Scientist: The target is shikimate kinase from bacteria.
Target sequence: MGTGKSAVGNLLAQRLHREFFDTDTLIEQTAGLTIARIFAEKGESSFRELEKQIIRQVCQKHEVVIATGGGAIVNVDNATCLKESGTVICLTASPETIVQRVQGNEDRPLLQGEEPLTKIRSLLTTRAEAYARADVTIDTSALNPSEVVDMILALVQV
Starting binder: MIVLRHSDAFAILVNLLRRIEAGDEEEDREALLKLMKKMIRKVKDERDRREFERFYERFKKRGNSEEDFRALEEFLRKMKRVFEEEERNQ

Here is the predicted structure of the unmutated complex.
């Protein structure tokens, strides 16, 4: 579901010989709960507070690759922290590609009758300004994780 | 979102410059200018920062010639050296 960023981040870190940190994983480890359970039992504001805390911690690290969830950059303080600690690369995809990636990772009965393309377009529209806070954007619509890593390496290696 | 360290920023700037030279300008130029401004803001020495800001404004305004791109590449090397020096002296 959001694993494309983790797959890309992990592969990139291996190729750069750096440690890899996924903030969603660190949030779950700190809470002792999955993100879904955090939302259900403690609410979104509790999740966002943990997310902010974890982002502050990872921003102190050097020579690392950090993957964050898509909502992390919506909070301006998080965006500022990430941009001050390093270069933020936004991985984007067409709404159609996102729908296909989500459907491939979900139980089909949970998707019936909905308009996922419309919901994804609305979400991308709502977050467009936040995503523009990134330093660089890479369109992943036609690319697998290994190809995305190759594109990032081509950008970061002289 | 993937976050990479400061040292990668200069490589990204160089590669964006190379892509702009190859003719894919608008998005690459915008990204280059945005990242340049961010890195210039992080320069601690005020004299160096003012020098870099003056170059940024000149390049933003009219930078699209081969001479401008050569000047930018030299500027990026200088800014990288300043950052490395500031890192050593902290």
């Amino acid at each position: 579901m959001g694993t494309g960023k983790s797959a890309v981040g992990n592969l990139l870190a291996q190729r750069l010989h750096r440690e890899f940190f996924d903030t969603d994983t660190l949030i779950e480890q700190t809470a002792g709960l999955t993100i879904a359970r955090i939302f259900a039992e403690k609410g979104e504001s509790s999740f966002r507070e943990l997310e902010k805390q974890i982002i502050r911690q990872v921003c102190q690290k050097h020579e690392v690759v950090i993957a964050t969830g898509g909502g992390a950059i919506v909070n301006v303080d998080n965006a500022t922290c990430l941009k001050e600690s390093g270069t933020v690369i936004c991985l984007t995809a067409s709404p159609e590609t996102i729908v296909q990636r989500v459907q491939g990772n979900e139980d089909r009965p949970l998707l019936q009758g909905e308009e996922p393309l419309t919901k994804i377009r609305s979400l991308l529209t709502t977050r467009a300004e936040a995503y523009a806070r990134a330093d660089v954007t890479i369109d992943t619509s036609a690319l697998n994780p290994s190809e995305v890593v190759d594109m990032i390496l081509a950008l970061v290696q002289v | 979102m993937i976050v990479l360290r400061h040292s990668d920023a200069f490589a990204i700037l160089v590669n964006l410059l190379r892509r702009i030279e190859a003719g894919d300008e608008e998005e690459d130029r915008e990204a280059l200018l945005k990242l340049m401004k961010k890195m210039i803001r992080k320069v601690k020495d005020e004299r160096d920062r003012r020098e870099f800001e003056r170059f940024y404004e000149r390049f933003k305004k009219r930078g699209n010639s081969e001479e401008d791109f050569r000047a930018l590449e030299e500027f990026l090397r200088k800014m990288k050296r300043v950052f490395e020096e500031e890192e050593r002296n902290q």
Both the structures and the outcomes here are computed from modelled complexes of target and binder, not measured. The first mutant pairs L4→S, in the binder's edge strand, with K42→D, on its helix 2. What do the old residues touch, and how does the pair fare?

Colleague: The binder's L4 packs against the target's V65 and I89, and its backbone hydrogen-bonds with that of T87. The binder's K42 hydrogen-bonds to the backbone of the target's E84. The mutant comes out behind in the prediction, so the starting design remains the parent. The model doesn't place either new side chain reliably, so there are no new contacts to read. Serine is probably too small and polar to replace leucine between V65 and I89, but the two changes can't be separated.

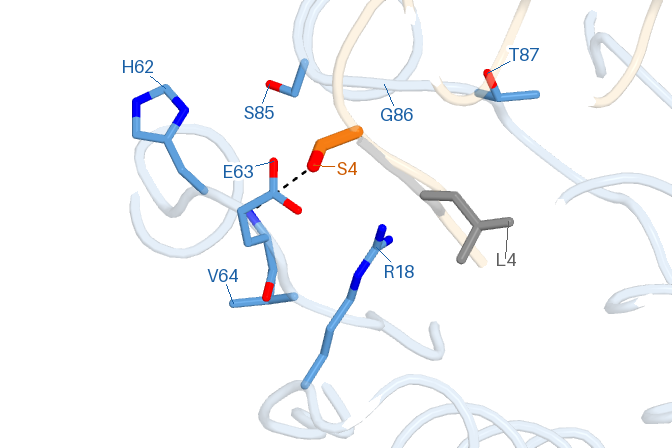
The L4→S change in close-up, with the old side chain in gray, the new one in orange and target residues including E63, V64 and T87 in blue. Only one of the repeated predictions is pictured each time, with dashes for its possible hydrogen bonds; the discussion ignores those that don't recur across predictions.

Scientist: Next to it in the strand, I2→V is a change on its own. What does I2 do?

Colleague: It packs on the target's A67 and L91, and its backbone pairs with that of I89. The prediction puts mutant and parent level, so the parent stays. V2 keeps the backbone pairing and the L91 contact but loses A67. Valine is nearly as greasy as isoleucine, only smaller, which may be why so little changes.

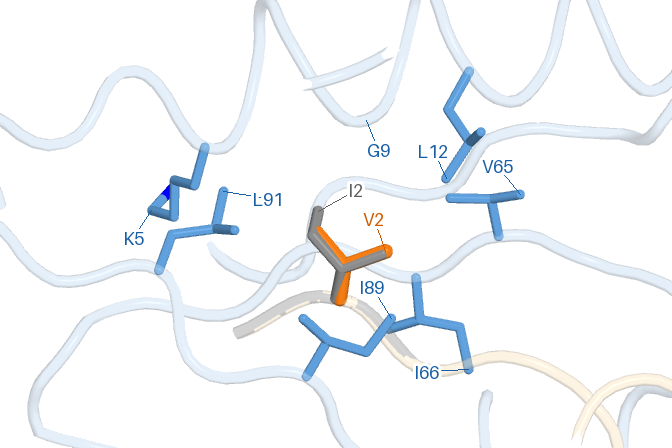
The I2→V change beside target residues including V65, I89 and L91.

Scientist: Back to position 4, this time with L4→Y alone. Can an aromatic ring take leucine's place beside V65 and I89?

Colleague: This mutant also comes out behind, as predicted, and the parent is unchanged. The tyrosine has no dependable position in the model. Its ring is bulkier than leucine and carries a polar hydroxyl, so it likely suits this nonpolar spot less well. Here the change stands alone, so the result belongs to position 4.

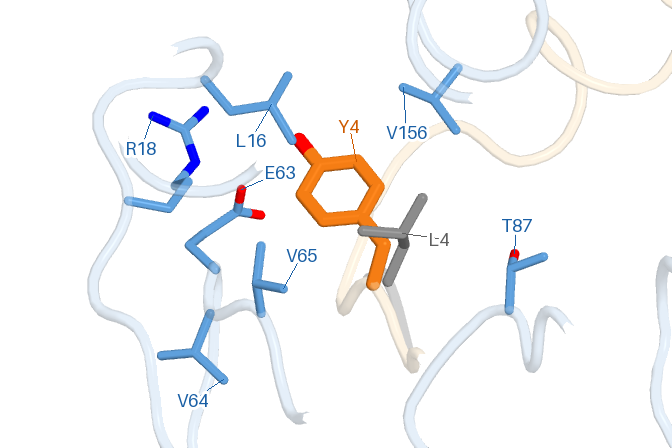
The L4→Y change with target residues including V65, T87 and V156.

Scientist: Now two neighbours on helix 2, R41→A and K42→W. What is there to lose?

Colleague: R41 only grazes the target's E84, while K42 hydrogen-bonds to that residue's backbone. Predicted binding falls behind the parent's, and neither change is kept. Where A41 and W42 settle is unclear. Both changes remove positive charge next to an acidic residue, which plausibly hurts, though the pair doesn't show which matters more.

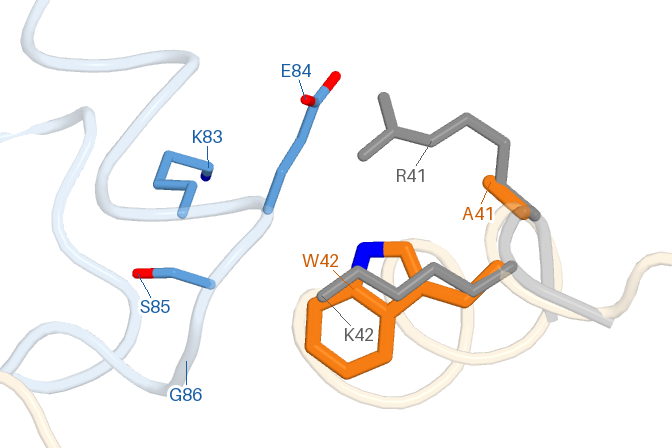
The R41→A and K42→W changes near target residues K83, E84, S85 and G86.

Scientist: Further up the same helix, K34→H comes by itself. What is the lysine holding?

Colleague: K34 hydrogen-bonds to the backbone of the target's A132 and A134 and packs on D135. With histidine the mutant is predicted to do worse, and the parent keeps its lysine. The model offers no trustworthy view of H34. Histidine is shorter and mostly uncharged at neutral pH, so it is probably a weaker partner for acidic D135.

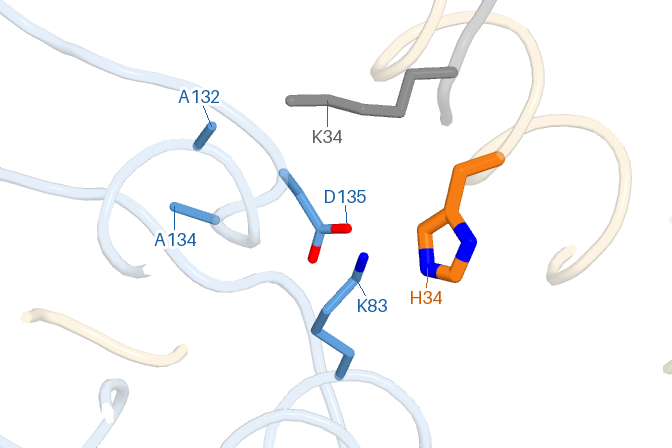
The K34→H change with target residues K83, A132, A134 and D135.

Scientist: The next mutant joins R5→M, in the loop between strand and helix 1, with K38→Y on helix 2. Both old residues are charged. Are they paired with anything?

Colleague: Yes, both. R5 packs on the target's H62 and E63 and forms a salt bridge with E63. K38 forms one with D135, packs on K83 and D135, and hydrogen-bonds to the backbone of K83 and G86. In the prediction the double change comes out behind, so neither is carried forward. The new side chains can't be placed with any certainty. Neither methionine nor tyrosine can form a salt bridge, which may account for the drop, but the two effects stay tangled.

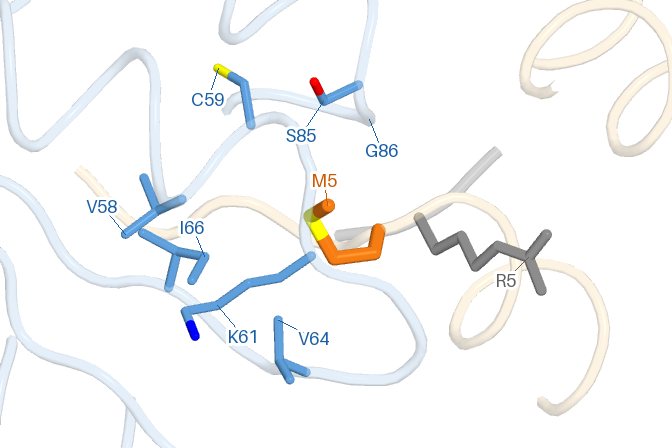
The R5→M change among target residues including V64, I66, S85 and G86.

Scientist: What about A11→I on helix 1 together with L35→E on helix 2?

Colleague: A11 packs on the target's V156, and L35 packs on D135. The computed ranking has this mutant behind as well, and the parent stands. The contacts of I11 and E35 remain unresolved. E35 would put a negative charge near the target's own negative D135, a likely penalty, but A11→I could contribute too.

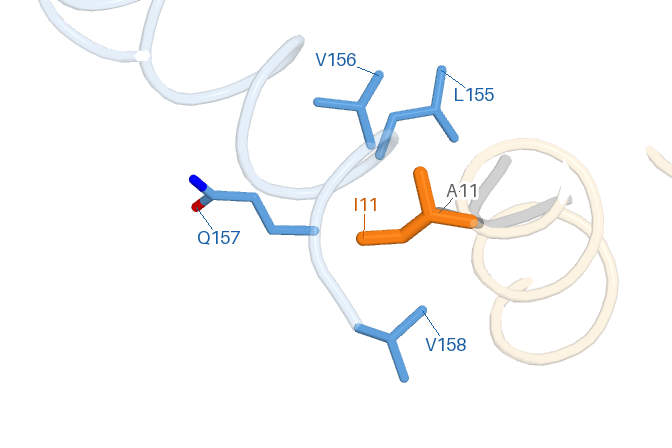
The A11→I change, laid onto the earlier design's pose, with target residues L155, V156, Q157 and V158.

Scientist: Position 5 again, now R5→H, with N15→Q on helix 1. I know R5 pairs with E63. What does N15 hold?

Colleague: N15 hydrogen-bonds to the backbone of the target's A154, L155 and Q157, and packs on L155. The mutant is predicted to trail the parent, which therefore doesn't change. Neither H5 nor Q15 gets a reliable placement. Glutamine has the same amide as asparagine on a longer chain, so it may not fit the same hydrogen bonds. Histidine at 5 could equally be at fault.

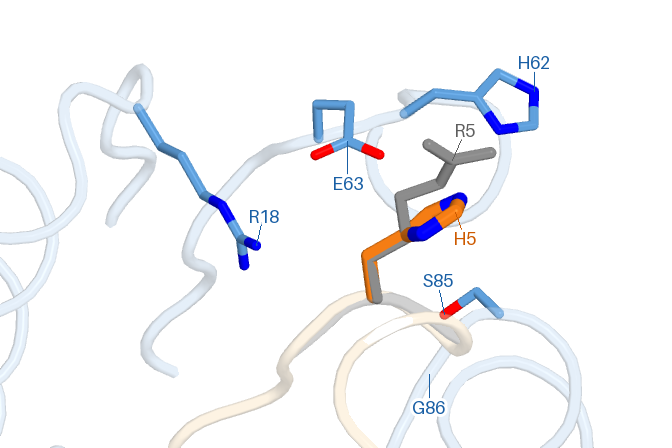
The R5→H change with target residues including H62, E63 and G86.

Scientist: Then V3→I in the strand, with V14→L on helix 1. Does either side chain have much to do?

Colleague: V3 does. Its backbone pairs with that of the target's I66, and it packs on I66, L82 and G86. V14 has no steady contact with the target. The two designs come out even in the prediction, and the parent is retained. I3 keeps all of V3's contacts and adds V88, while L14 still touches nothing steadily. The extra nonpolar contact seems to bring no visible gain.

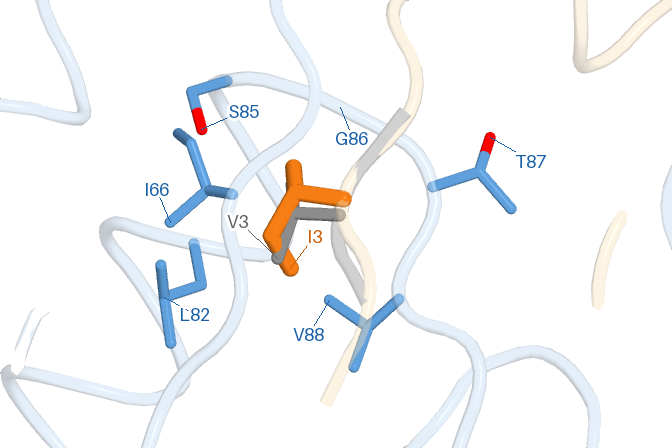
The V3→I change beside target residues including I66, L82 and V88.

Scientist: R5→T is next, alone. It gives up the salt bridge with E63. Does that cost anything?

Colleague: Not in the prediction, where this mutant comes out plainly ahead. It becomes the parent, so T5 is carried forward. T5 still packs on the target's H62 and E63, and it hydrogen-bonds to E63 in place of the salt bridge. A small polar side chain appears to be enough here, though the contacts alone don't explain why it does better than arginine.

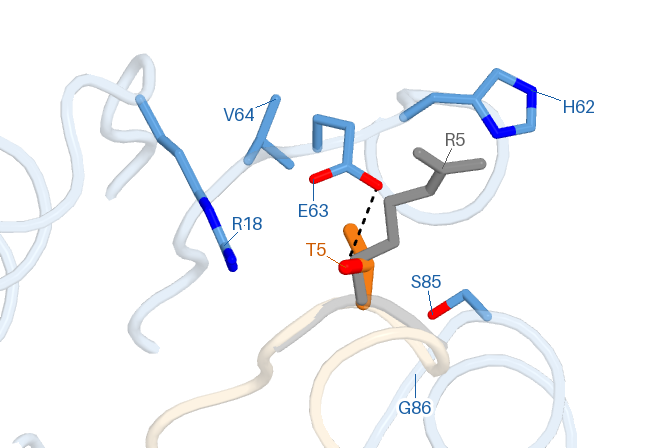
The R5→T change with target residues including H62, E63 and V64.

Scientist: From that parent, T5→I comes with R19→S on helix 1. What happens if position 5 turns greasy?

Colleague: T5 has the E63 hydrogen bond to lose, while R19 only brushes the target's L155. The mutant lands behind in the modelled comparison, so T5 and R19 stay. I5 packs on I66 and S85 instead of H62 and E63, and S19 has no steady contact. Elsewhere, the binder's M1 loses V88, V3 loses G86, and S7 loses a hydrogen bond to E63. Isoleucine's side chain can't hydrogen-bond to E63, a likely part of the loss, with R19→S not ruled out.

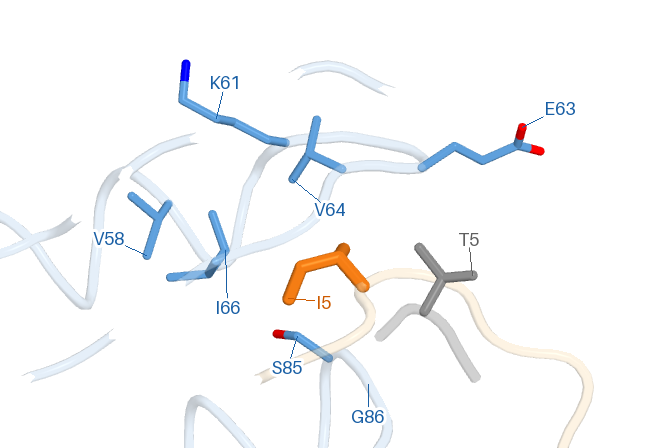
The T5→I change among target residues including E63, I66 and S85.

Scientist: Now two glutamines, H6→Q at the start of helix 1 and K38→Q on helix 2. K38 has a salt bridge with D135. What else is around it?

Colleague: The target's K83, close enough for the two positive charges to oppose each other, although K38 also packs on K83 and hydrogen-bonds to the backbone of K83 and G86. H6 packs on G86. This mutant comes out far ahead in the prediction and becomes the parent with both glutamines. Q6 keeps G86 and adds hydrogen bonds to T87 and to the backbone of K83. Q38 hydrogen-bonds to K83 and still packs on D135. T5's backbone now hydrogen-bonds to T87, A9 packs on T87 and L35 on V136, while S7 loses E63, I12 loses T87 and L16 loses L155. Neutral glutamine probably relieves the repulsion at K83, but the gain belongs to the pair.

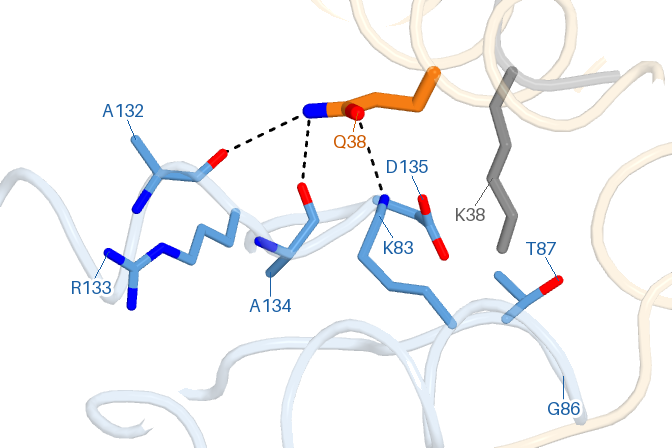
The K38→Q change with target residues including K83, G86 and D135.

Scientist: On that parent, L4→G is paired with K34→E. What do the old residues touch now?

Colleague: L4 packs on the target's L12, V65 and I89 and keeps its backbone pairing with T87. K34 hydrogen-bonds to T137. The mutant comes out far behind, by prediction, and both old residues stay. Neither replacement is modelled with confidence. Glycine has no side chain to fill the nonpolar spot, a probable loss, and K34→E may add to it.

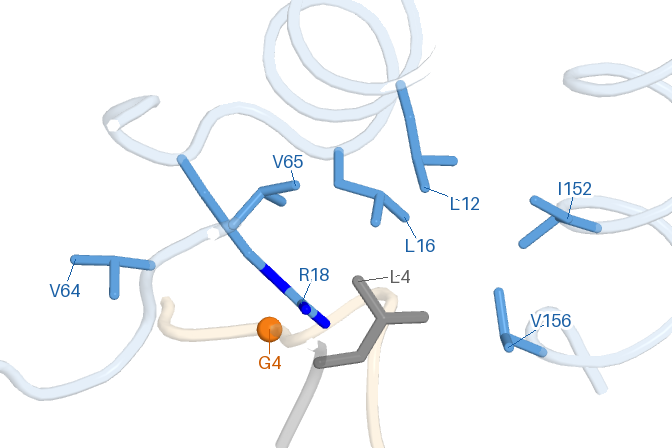
The L4→G change, laid onto the earlier design's pose, with target residues including L12, V65 and V156.

Scientist: Position 6 once more, with Q6→D alone. Is a shorter, charged side chain tolerated?

Colleague: Q6 has G86, T87 and the backbone of K83 to hold on to. Changing it alone sends the prediction far behind the parent, so Q6 stays. D6 keeps G86 and the hydrogen bond to T87 but loses the one to K83's backbone, and the binder's K42 stops packing on K83. Aspartate is shorter than glutamine, so it may simply not reach.

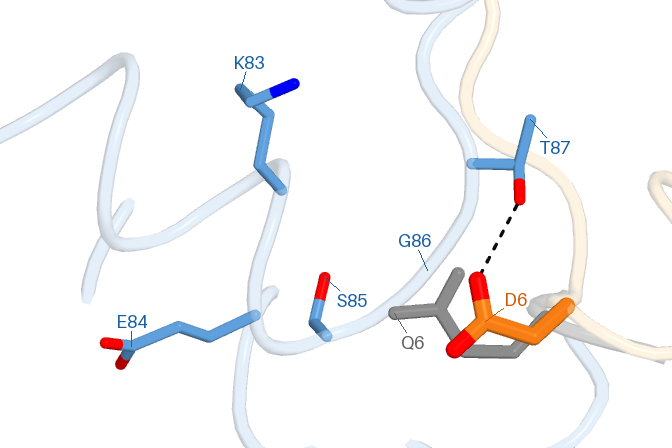
The Q6→D change with target residues K83, E84, S85, G86 and T87.

Scientist: Then I12→M and V14→I, both on helix 1. Position 14 had no contact before. Does it now?

Colleague: No, V14 has no steady contact in this parent. I12 packs on the target's L155 and V156, and its backbone pairs with that of L155. The mutant comes out ahead in the prediction, a plain gain, and is the new parent with M12 and I14. M12 keeps all of I12's contacts and adds I89, while I14 still touches nothing steadily. L16 packs on L155 again, and V3 loses L82. Methionine's longer nonpolar side chain plausibly helps by reaching I89, though V14→I is not tested apart.

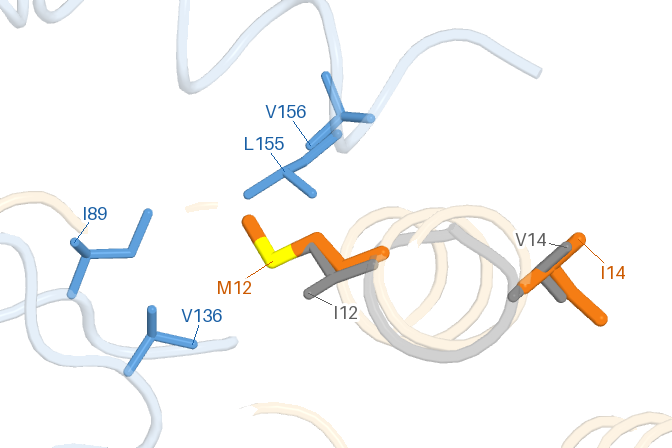
The I12→M and V14→I changes with target residues I89, V136, L155 and V156.

Scientist: And A31→N with K34→S, on helix 2?

Colleague: A31 has no steady contact, and K34 hydrogen-bonds to T137. This mutant falls far behind in the prediction, and the parent is kept. That happens even though N31 packs on V136 and hydrogen-bonds to the backbone of T137, and S34 hydrogen-bonds to the backbone of D135. V3 regains L82, and T5 gains hydrogen bonds to the backbone of E63 and V64. But T5 loses its packing on E63 and its backbone hydrogen bond to T87, and Q6 loses K83's backbone. Serine also lacks lysine's positive charge near D135, a likely cost, though A31→N may share the blame.

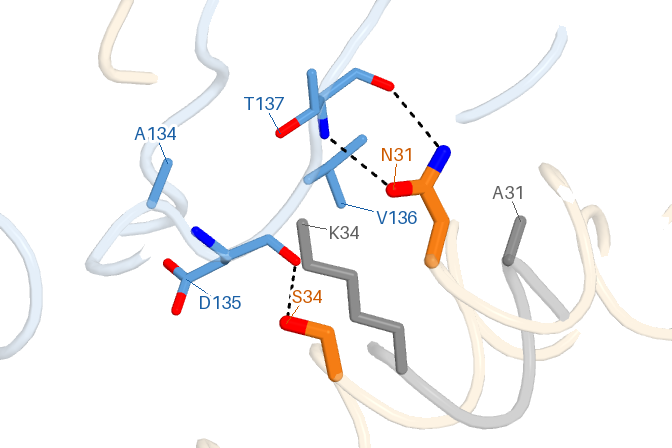
The A31→N and K34→S changes with target residues A134, D135, V136 and T137.

Scientist: So which design is best overall?

Colleague: The parent carrying R5→T, H6→Q, I12→M, V14→I and K38→Q. It comes out far ahead of the starting design in the prediction.
Best design: MIVLTQSDAFAMLINLLRRIEAGDEEEDREALLKLMKQMIRKVKDERDRREFERFYERFKKRGNSEEDFRALEEFLRKMKRVFEEEERNQ

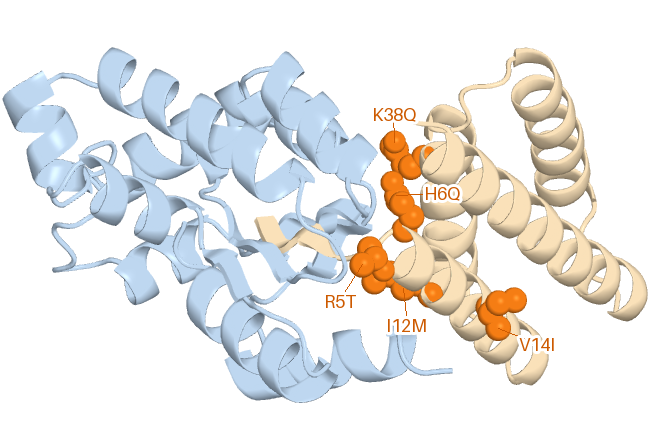
The whole final complex, with the target in pale blue, the binder in pale orange and the side chains that differ from the start as orange spheres.

Scientist: What does this target want from a binder, then?

Colleague: The predictions favor a nonpolar strand at binder positions 1 to 4, lying along the target's I66, T68, T87 and I89. Position 4 wants leucine: tyrosine alone falls behind, as do serine and glycine in pairs. Positions 2 and 3 seem to accept either valine or isoleucine.

Next to the strand, the predictions favor small, polar threonine at 5, near E63, and glutamine at 6, where aspartate alone does much worse. On helix 1, a long nonpolar side chain at 12 suits I89, L155 and V156, and asparagine at 15 holds the backbone of L155 and Q157.

Helix 2 faces a mixed patch, with acidic D135 and basic K83. Lysine looks best at 34, since histidine alone falls behind and glutamate and serine do so in pairs. Lysine is also favored at 42, with less certainty, because both replacements there came with a second change. Neutral glutamine at 38 looks better than lysine, but it was only tried alongside H6→Q.

What to avoid, on these predictions, is polar or oversized side chains at 4, a greasy one at 5, and negative charge facing D135.